# Side-chain preferences of a minibinder against a Peptidase S74 domain-containing protein

The site on this Peptidase S74 domain-containing protein from Bacillota poses a problem of mixed chemistry. Hydrophobic side chains lie among charges of both signs and exposed backbone, so a binder must cover the nonpolar surface while accommodating the polar groups around it. All structures here are computed rather than measured, and every effect on binding is a prediction.

Target sequence: MQIGRKIYYELTIGDVVLTTLEKLNGINTTKEQDFAMYDALQAYSPEAIGVMQLEYGQYQSDFLTANSWKVDLETGSLIFNYPIFEQPLSIKVEQLESENTSLRSQVSQMETTISNQQSLIDELTLQLGHALLGGAL

Starting 90-residue minibinder: SPFKDMVRRETAGEGFAEEDYQRFFGAVDRAAQIVIDNVGKEEWQVNAMLDEAFLEVKAKLPPPAGNVFTQYFRMYSDQMYEEWRPRAAQ

Here is the predicted structure of the unmutated complex.
């Protein structure tokens, strides 16, 4: 089951105490389980801390680019604080092109990593087959 | 490490400090060790241990590095969790 981020925040001011990581395959945890395991939560009373469960992949580009985030207590939504940086448009275009090239390379390398892992799995499977058939060498 | 080499290659244009790479790679190494050491734990415990291994480090990183490394750590952590699961099912 895909598990989105959880945002743990102070109920009185909306400051974020913990943002959990996304999981591709997992079982979601309770607030009590998270308080037992995460050091950042243990300084707080559970009654003082709210939780916001996000969808898997929600706000992906925001979490990549923001300096920080908090909960807006009036709306119940996340507010992201971004770097304020003004630069010539040509520099921004060049940066975006560079980022695009980097992301494409990232995908290509992930595909290669998957292929290498499959080759290793295939080799281990073959070795296991030899061991189960009496180590014929 | 192929994963660590991939991270360096794909983030080369970001200008991250070497100290930040070393901190992140320490978390990667801890995640691998967690999978080995915790076969007898429950799934929610192992997932939280994997998360905590990185979140401790993220607190010491500049936001640009911390944000980017979060995405790479999630991919690595998902892979480590899938390696742990069959061993724990015994």

The binder meets the target through helices 3 and 4. On helix 3, W44, Q45, A48 and M49 gather around target M37, while D51 forms a salt bridge with target K23 and a hydrogen bond with target Y38. Helix 4 follows the target loop from L21 to N25 and also reaches the target segment from F63 to N67.

## Round 1: R9→N and N67→D

With R9→N and N67→D, the design ranks far lower than the start. Binder R9, on helix 1, has no persistent target contact, whereas N67, on helix 4, hydrogen-bonds to the backbone of target F63, L64 and A66. Aspartate lacks the amide that can donate to backbone carbonyls, a plausible cause, but the variant cannot be placed reliably and the two mutations are not separated.

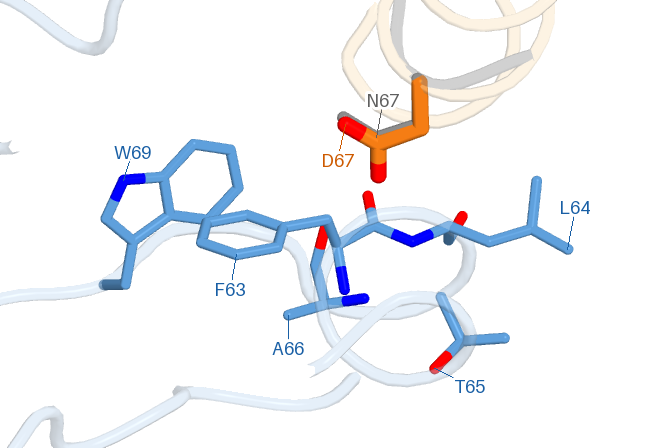
N67→D near target F63, L64 and A66, with the variant overlaid on the earlier pose (old side chain gray, new one orange, target residues blue). Dashes in these pictures mark polar contacts in a single prediction; the text counts only contacts that most of the models share.

## Round 2: E52→V and Y81→G

Pairing E52→V with Y81→G leaves predicted affinity about the same, and the start is retained. On helix 3, valine removes a negative charge beside target D39 and rests against target Y38. On helix 4, glycine gives up a glancing contact with target N25. The effects may both be small, or they may cancel.

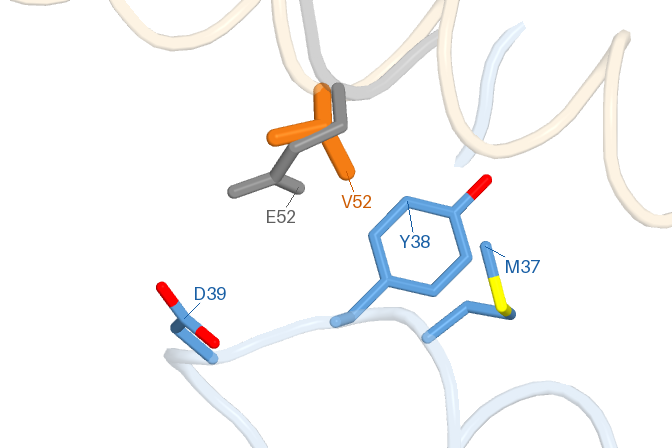
E52→V beside target M37, Y38 and D39.

## Round 3: R74→E

The single mutation R74→E ranks far higher and becomes the best design so far. Arginine at this helix 4 position forms a salt bridge with target E22. Glutamate pairs with target R5 instead, lies against target L21 and E22, and hydrogen-bonds to the E22 backbone. These interactions apparently outweigh the nearby negative charge of E22. Elsewhere, binder E52 gains contact with target Y38, and binder E52 and R85 gain hydrogen bonds to the backbone of target D39 and N25, respectively.

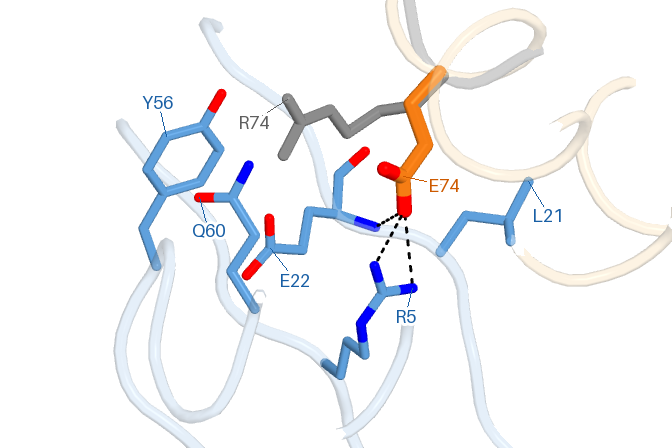
R74→E with target R5, L21 and E22.

## Round 4: N47→D and F73→T

After N47→D and F73→T, predicted affinity falls sharply, and neither is kept. Binder N47, on helix 3, normally touches target K23, and F73, on helix 4, covers target L21. The small, polar threonine would probably cover leucine poorly, but no dependable pose emerges, and the aspartate may share the blame.

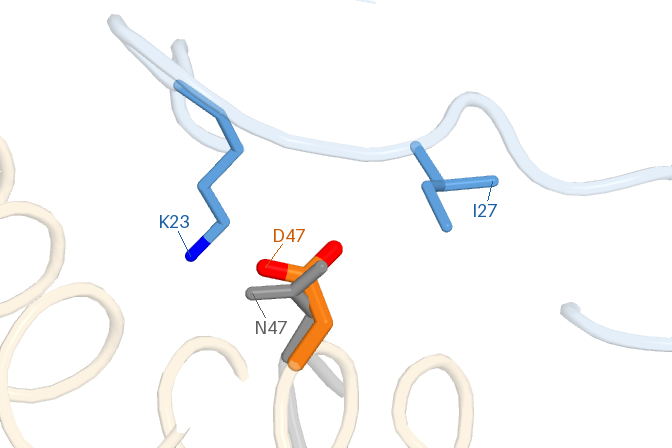
N47→D near target K23 and I27, with the variant superposed on the earlier pose.

## Round 5: N67→M and D78→H

The variant carrying N67→M and D78→H ranks much worse and is set aside. Methionine contacts target F63 and W69 but cannot reproduce the backbone hydrogen bonds of asparagine. Histidine stays against target L24 yet loses the hydrogen bond to its backbone. Packing alone seems a poor replacement for these polar interactions of helix 4, although each mutation's share is unknown.

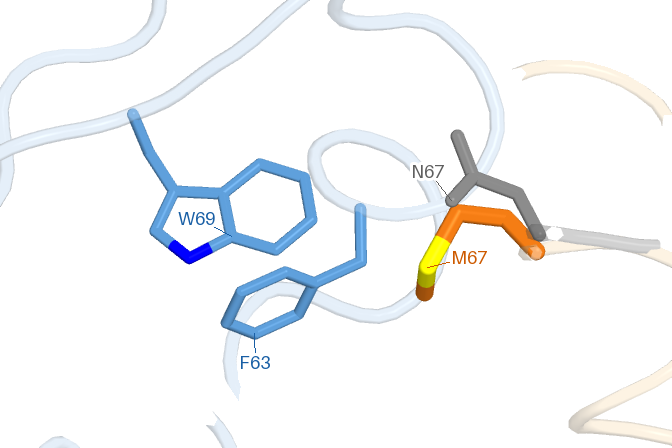
N67→M beside target F63 and W69, with the old binder superposed on the new pose.

## Round 6: E74→Y

E74→Y ranks far lower, so glutamate stays. The variant has no reliable pose, but a neutral tyrosine cannot form the salt bridge to target R5, and its ring may fit poorly against the target E22 backbone. Together with round 3, this suggests a preference for a carboxylate here.

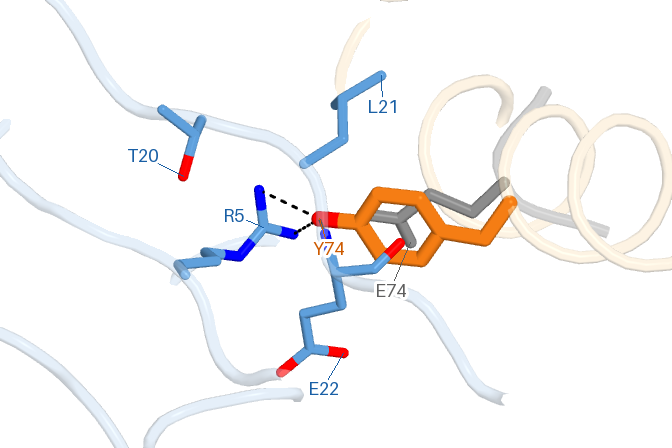
E74→Y with target R5, T20, L21 and E22.

## Round 7: E52→K and N67→T

Predicted affinity falls with E52→K and N67→T, and both are dropped. Lysine might be expected to pair with target D39, but instead lies against target M37 and Y38 and bonds to the M37 backbone. Threonine touches target L64 without the hydrogen bonds that asparagine makes. Binder D51 also loses its hydrogen bond to target Y38, so either helix could account for the decline.

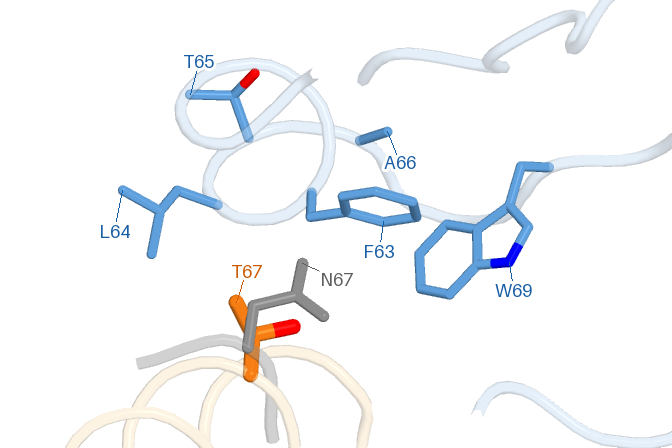
N67→T beside target F63, L64, T65 and A66.

## Round 8: E14→L and E52→N

E14→L with E52→N ranks better, and both are carried forward. Binder position 14 lies in a loop and has no lasting target contact in either form. Asparagine at 52 keeps the hydrogen bond to the target D39 backbone, adds bonding to the target M37 backbone, and removes the like charge beside D39. It is therefore the likelier contributor, though it is not tested alone.

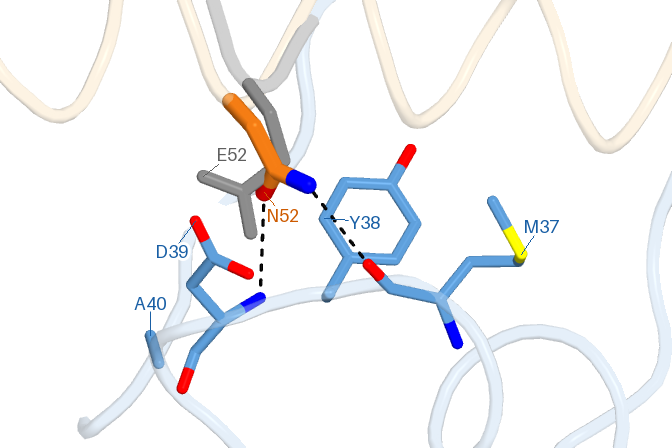
E52→N with target M37, Y38, D39 and A40.

## Round 9: E43→P and N52→D

The combination of E43→P and N52→D ranks lower and is not adopted. Proline, on helix 3, gives up the contact with target I27. Aspartate resembles asparagine in shape, but it loses the hydrogen bond to the target M37 backbone and returns a negative charge to the neighborhood of target D39. This fits the reading of round 8, although proline may also carry a cost.

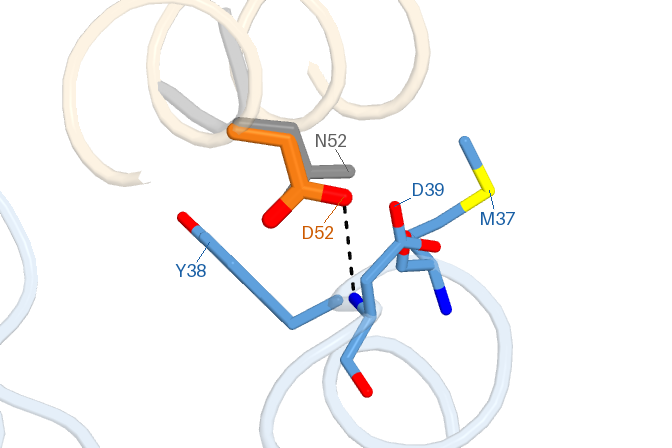
N52→D near target M37, Y38 and D39, with the old binder overlaid on the new pose.

## Round 10: E43→N and N47→H

With E43→N and N47→H, the ranking is essentially unchanged, and neither is retained. Asparagine at 43 no longer reaches target I27, while histidine at 47 preserves the contact with target K23. Binder D51 gains a hydrogen bond to the target L21 backbone as binder S77 and R85 lose theirs to target K23 and N25. These contacts may be minor or may offset one another.

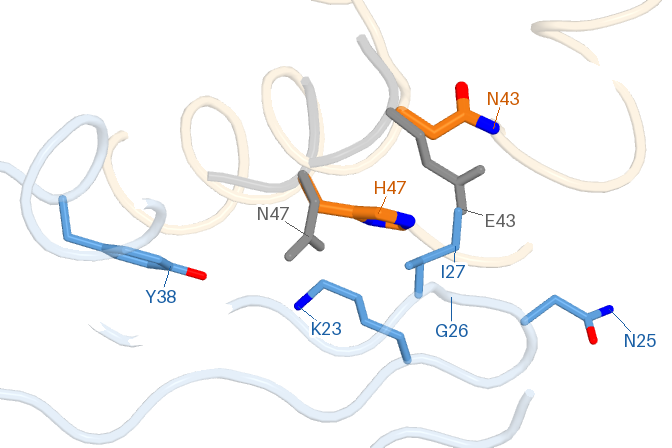
N47→H and E43→N near target K23, N25 and I27.

## Round 11: P63→V and Y81→M

Predicted affinity rises with P63→V and Y81→M, making this the best design so far. Both positions lie on helix 4. Valine touches target N67 as proline does, and methionine loses the contact that tyrosine has with target K23. The contacts do not explain the gain.

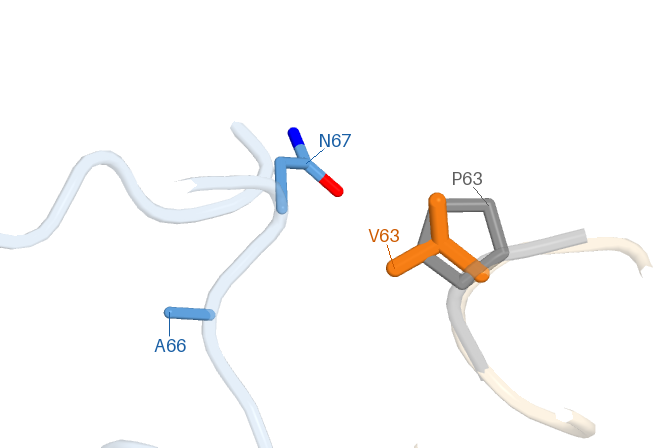
P63→V beside target A66 and N67.

## Round 12: N52→D and L55→M

N52→D together with L55→M ranks worse, and the pair is discarded. Aspartate again sits near the like charge of target D39, this time with none of asparagine's backbone hydrogen bonds. On the same helix, methionine trades target L21 for L18 and Y38. Since aspartate at 52 also appears in round 9, it is the more probable cause.

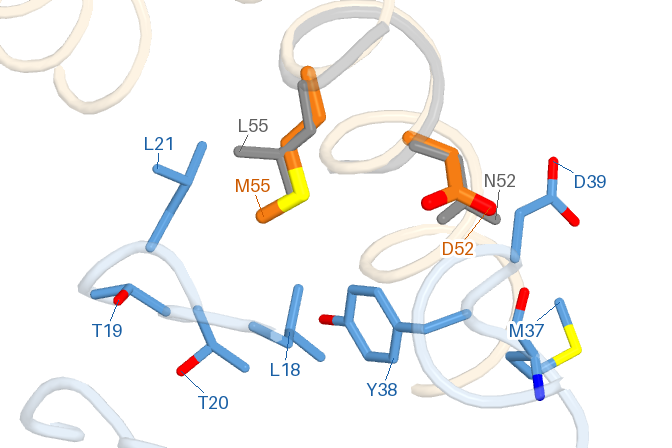
N52→D and L55→M with target L18, L21, M37, Y38 and D39.

## Round 13: N52→H and F54→M

When N52→H and F54→M are introduced, predicted affinity falls steeply, and neither is carried forward. Histidine leans on target Y38 and abandons the hydrogen bonds to the target M37 and D39 backbone. Methionine still touches target L21, though perhaps less snugly than an aromatic ring. Binder Q45 and M49 also lose contact with target M37, suggesting that helix 3 seats differently.

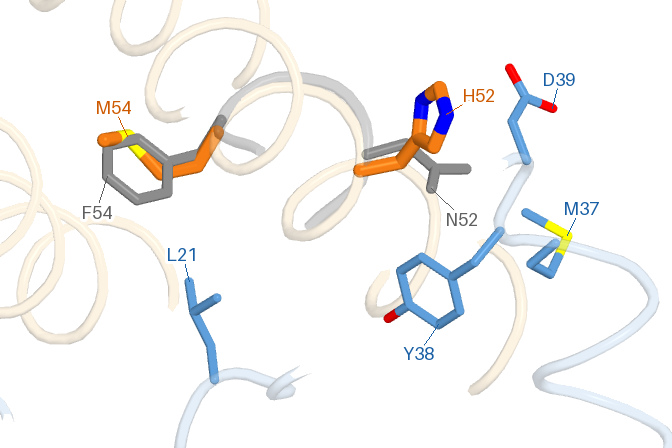
N52→H and F54→M near target L21, M37, Y38 and D39, with the old binder placed on the new pose.

## Round 14: L55→F

L55→F ranks about level with the best design so far, which keeps its leucine. Phenylalanine maintains the contact with target L21 and extends to target L18, T20 and Y38. There appears to be room for a ring here, but wider contact brings no clear gain in predicted affinity.

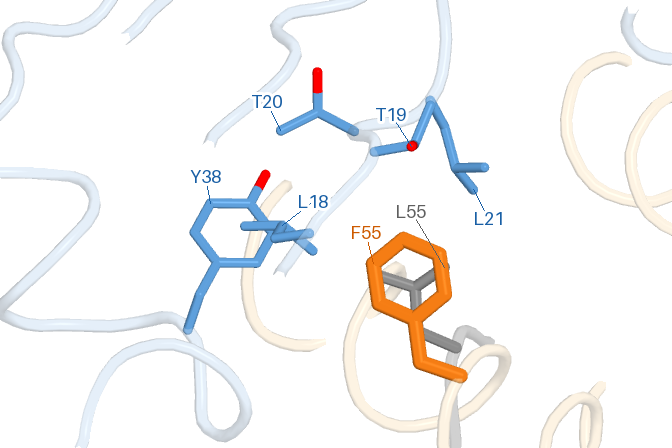
L55→F among target L18, T20, L21 and Y38.

## Round 15: D78→Y

Predicted affinity holds steady with D78→Y, and aspartate is retained. Tyrosine gives up the hydrogen bond to the target L24 backbone and lies across target L24 and N25. That bond thus seems replaceable, which points toward N67→M as the larger problem in round 5, although histidine need not behave like tyrosine.

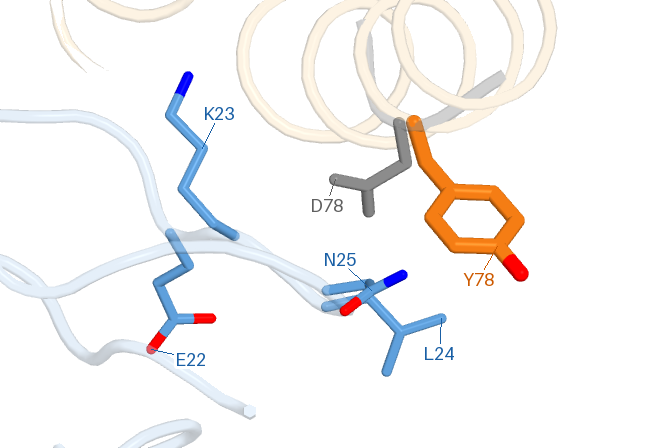
D78→Y beside target K23, L24 and N25.

## Round 16: I36→A and P86→A

I36→A and P86→A make no appreciable difference to the ranking and are not kept. Neither binder position, on helices 2 and 4 respectively, has a stable target contact before or after. Binder E82 loses its hydrogen bond to target N25 without an evident penalty.

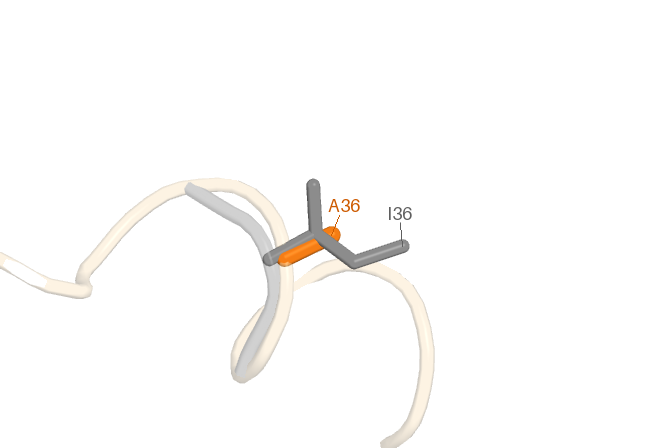
I36→A, with no target residue near enough to be drawn.

## The final design

The best design overall comes from round 11 and ranks far higher than the start. It carries E14→L, E52→N, P63→V, R74→E and Y81→M.

Final sequence: SPFKDMVRRETAGLGFAEEDYQRFFGAVDRAAQIVIDNVGKEEWQVNAMLDNAFLEVKAKLPVPAGNVFTQYFEMYSDQMMEEWRPRAAQ

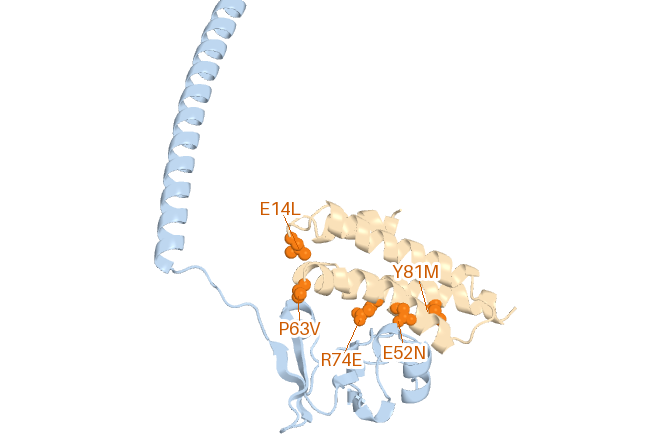
The final complex, with the target in pale blue, the binder in pale orange, and side chains that differ from the start as orange spheres.

## What the target wants from a binder

The predictions favor well-placed polar side chains around a hydrophobic contact surface. The clearest preference, supported by single mutations, is for glutamate at binder position 74, where it reaches target R5 and the E22 backbone. Asparagine is favored at binder positions 52 and 67, probably because its neutral amide bonds to exposed target backbone, though this evidence comes from paired mutations. Binder V63 and M81 are favored as a pair, for reasons that remain unclear.

In the modeled interface, binder W44, A48 and M49 cover target M37, binder F54, L55 and F73 surround target L21, and binder D51 links target K23 and Y38. Of these binder positions, only 55 is varied alone, and it accepts either leucine or phenylalanine. Binder position 78 similarly tolerates aspartate or tyrosine.

The predictions argue against arginine or tyrosine at binder position 74, against an acidic residue at 52 beside target D39, and against giving up the backbone hydrogen bonds at 52 or 67 for packing alone. More tentatively, they favor keeping the aromatic rings at binder positions 54 and 73 against target L21.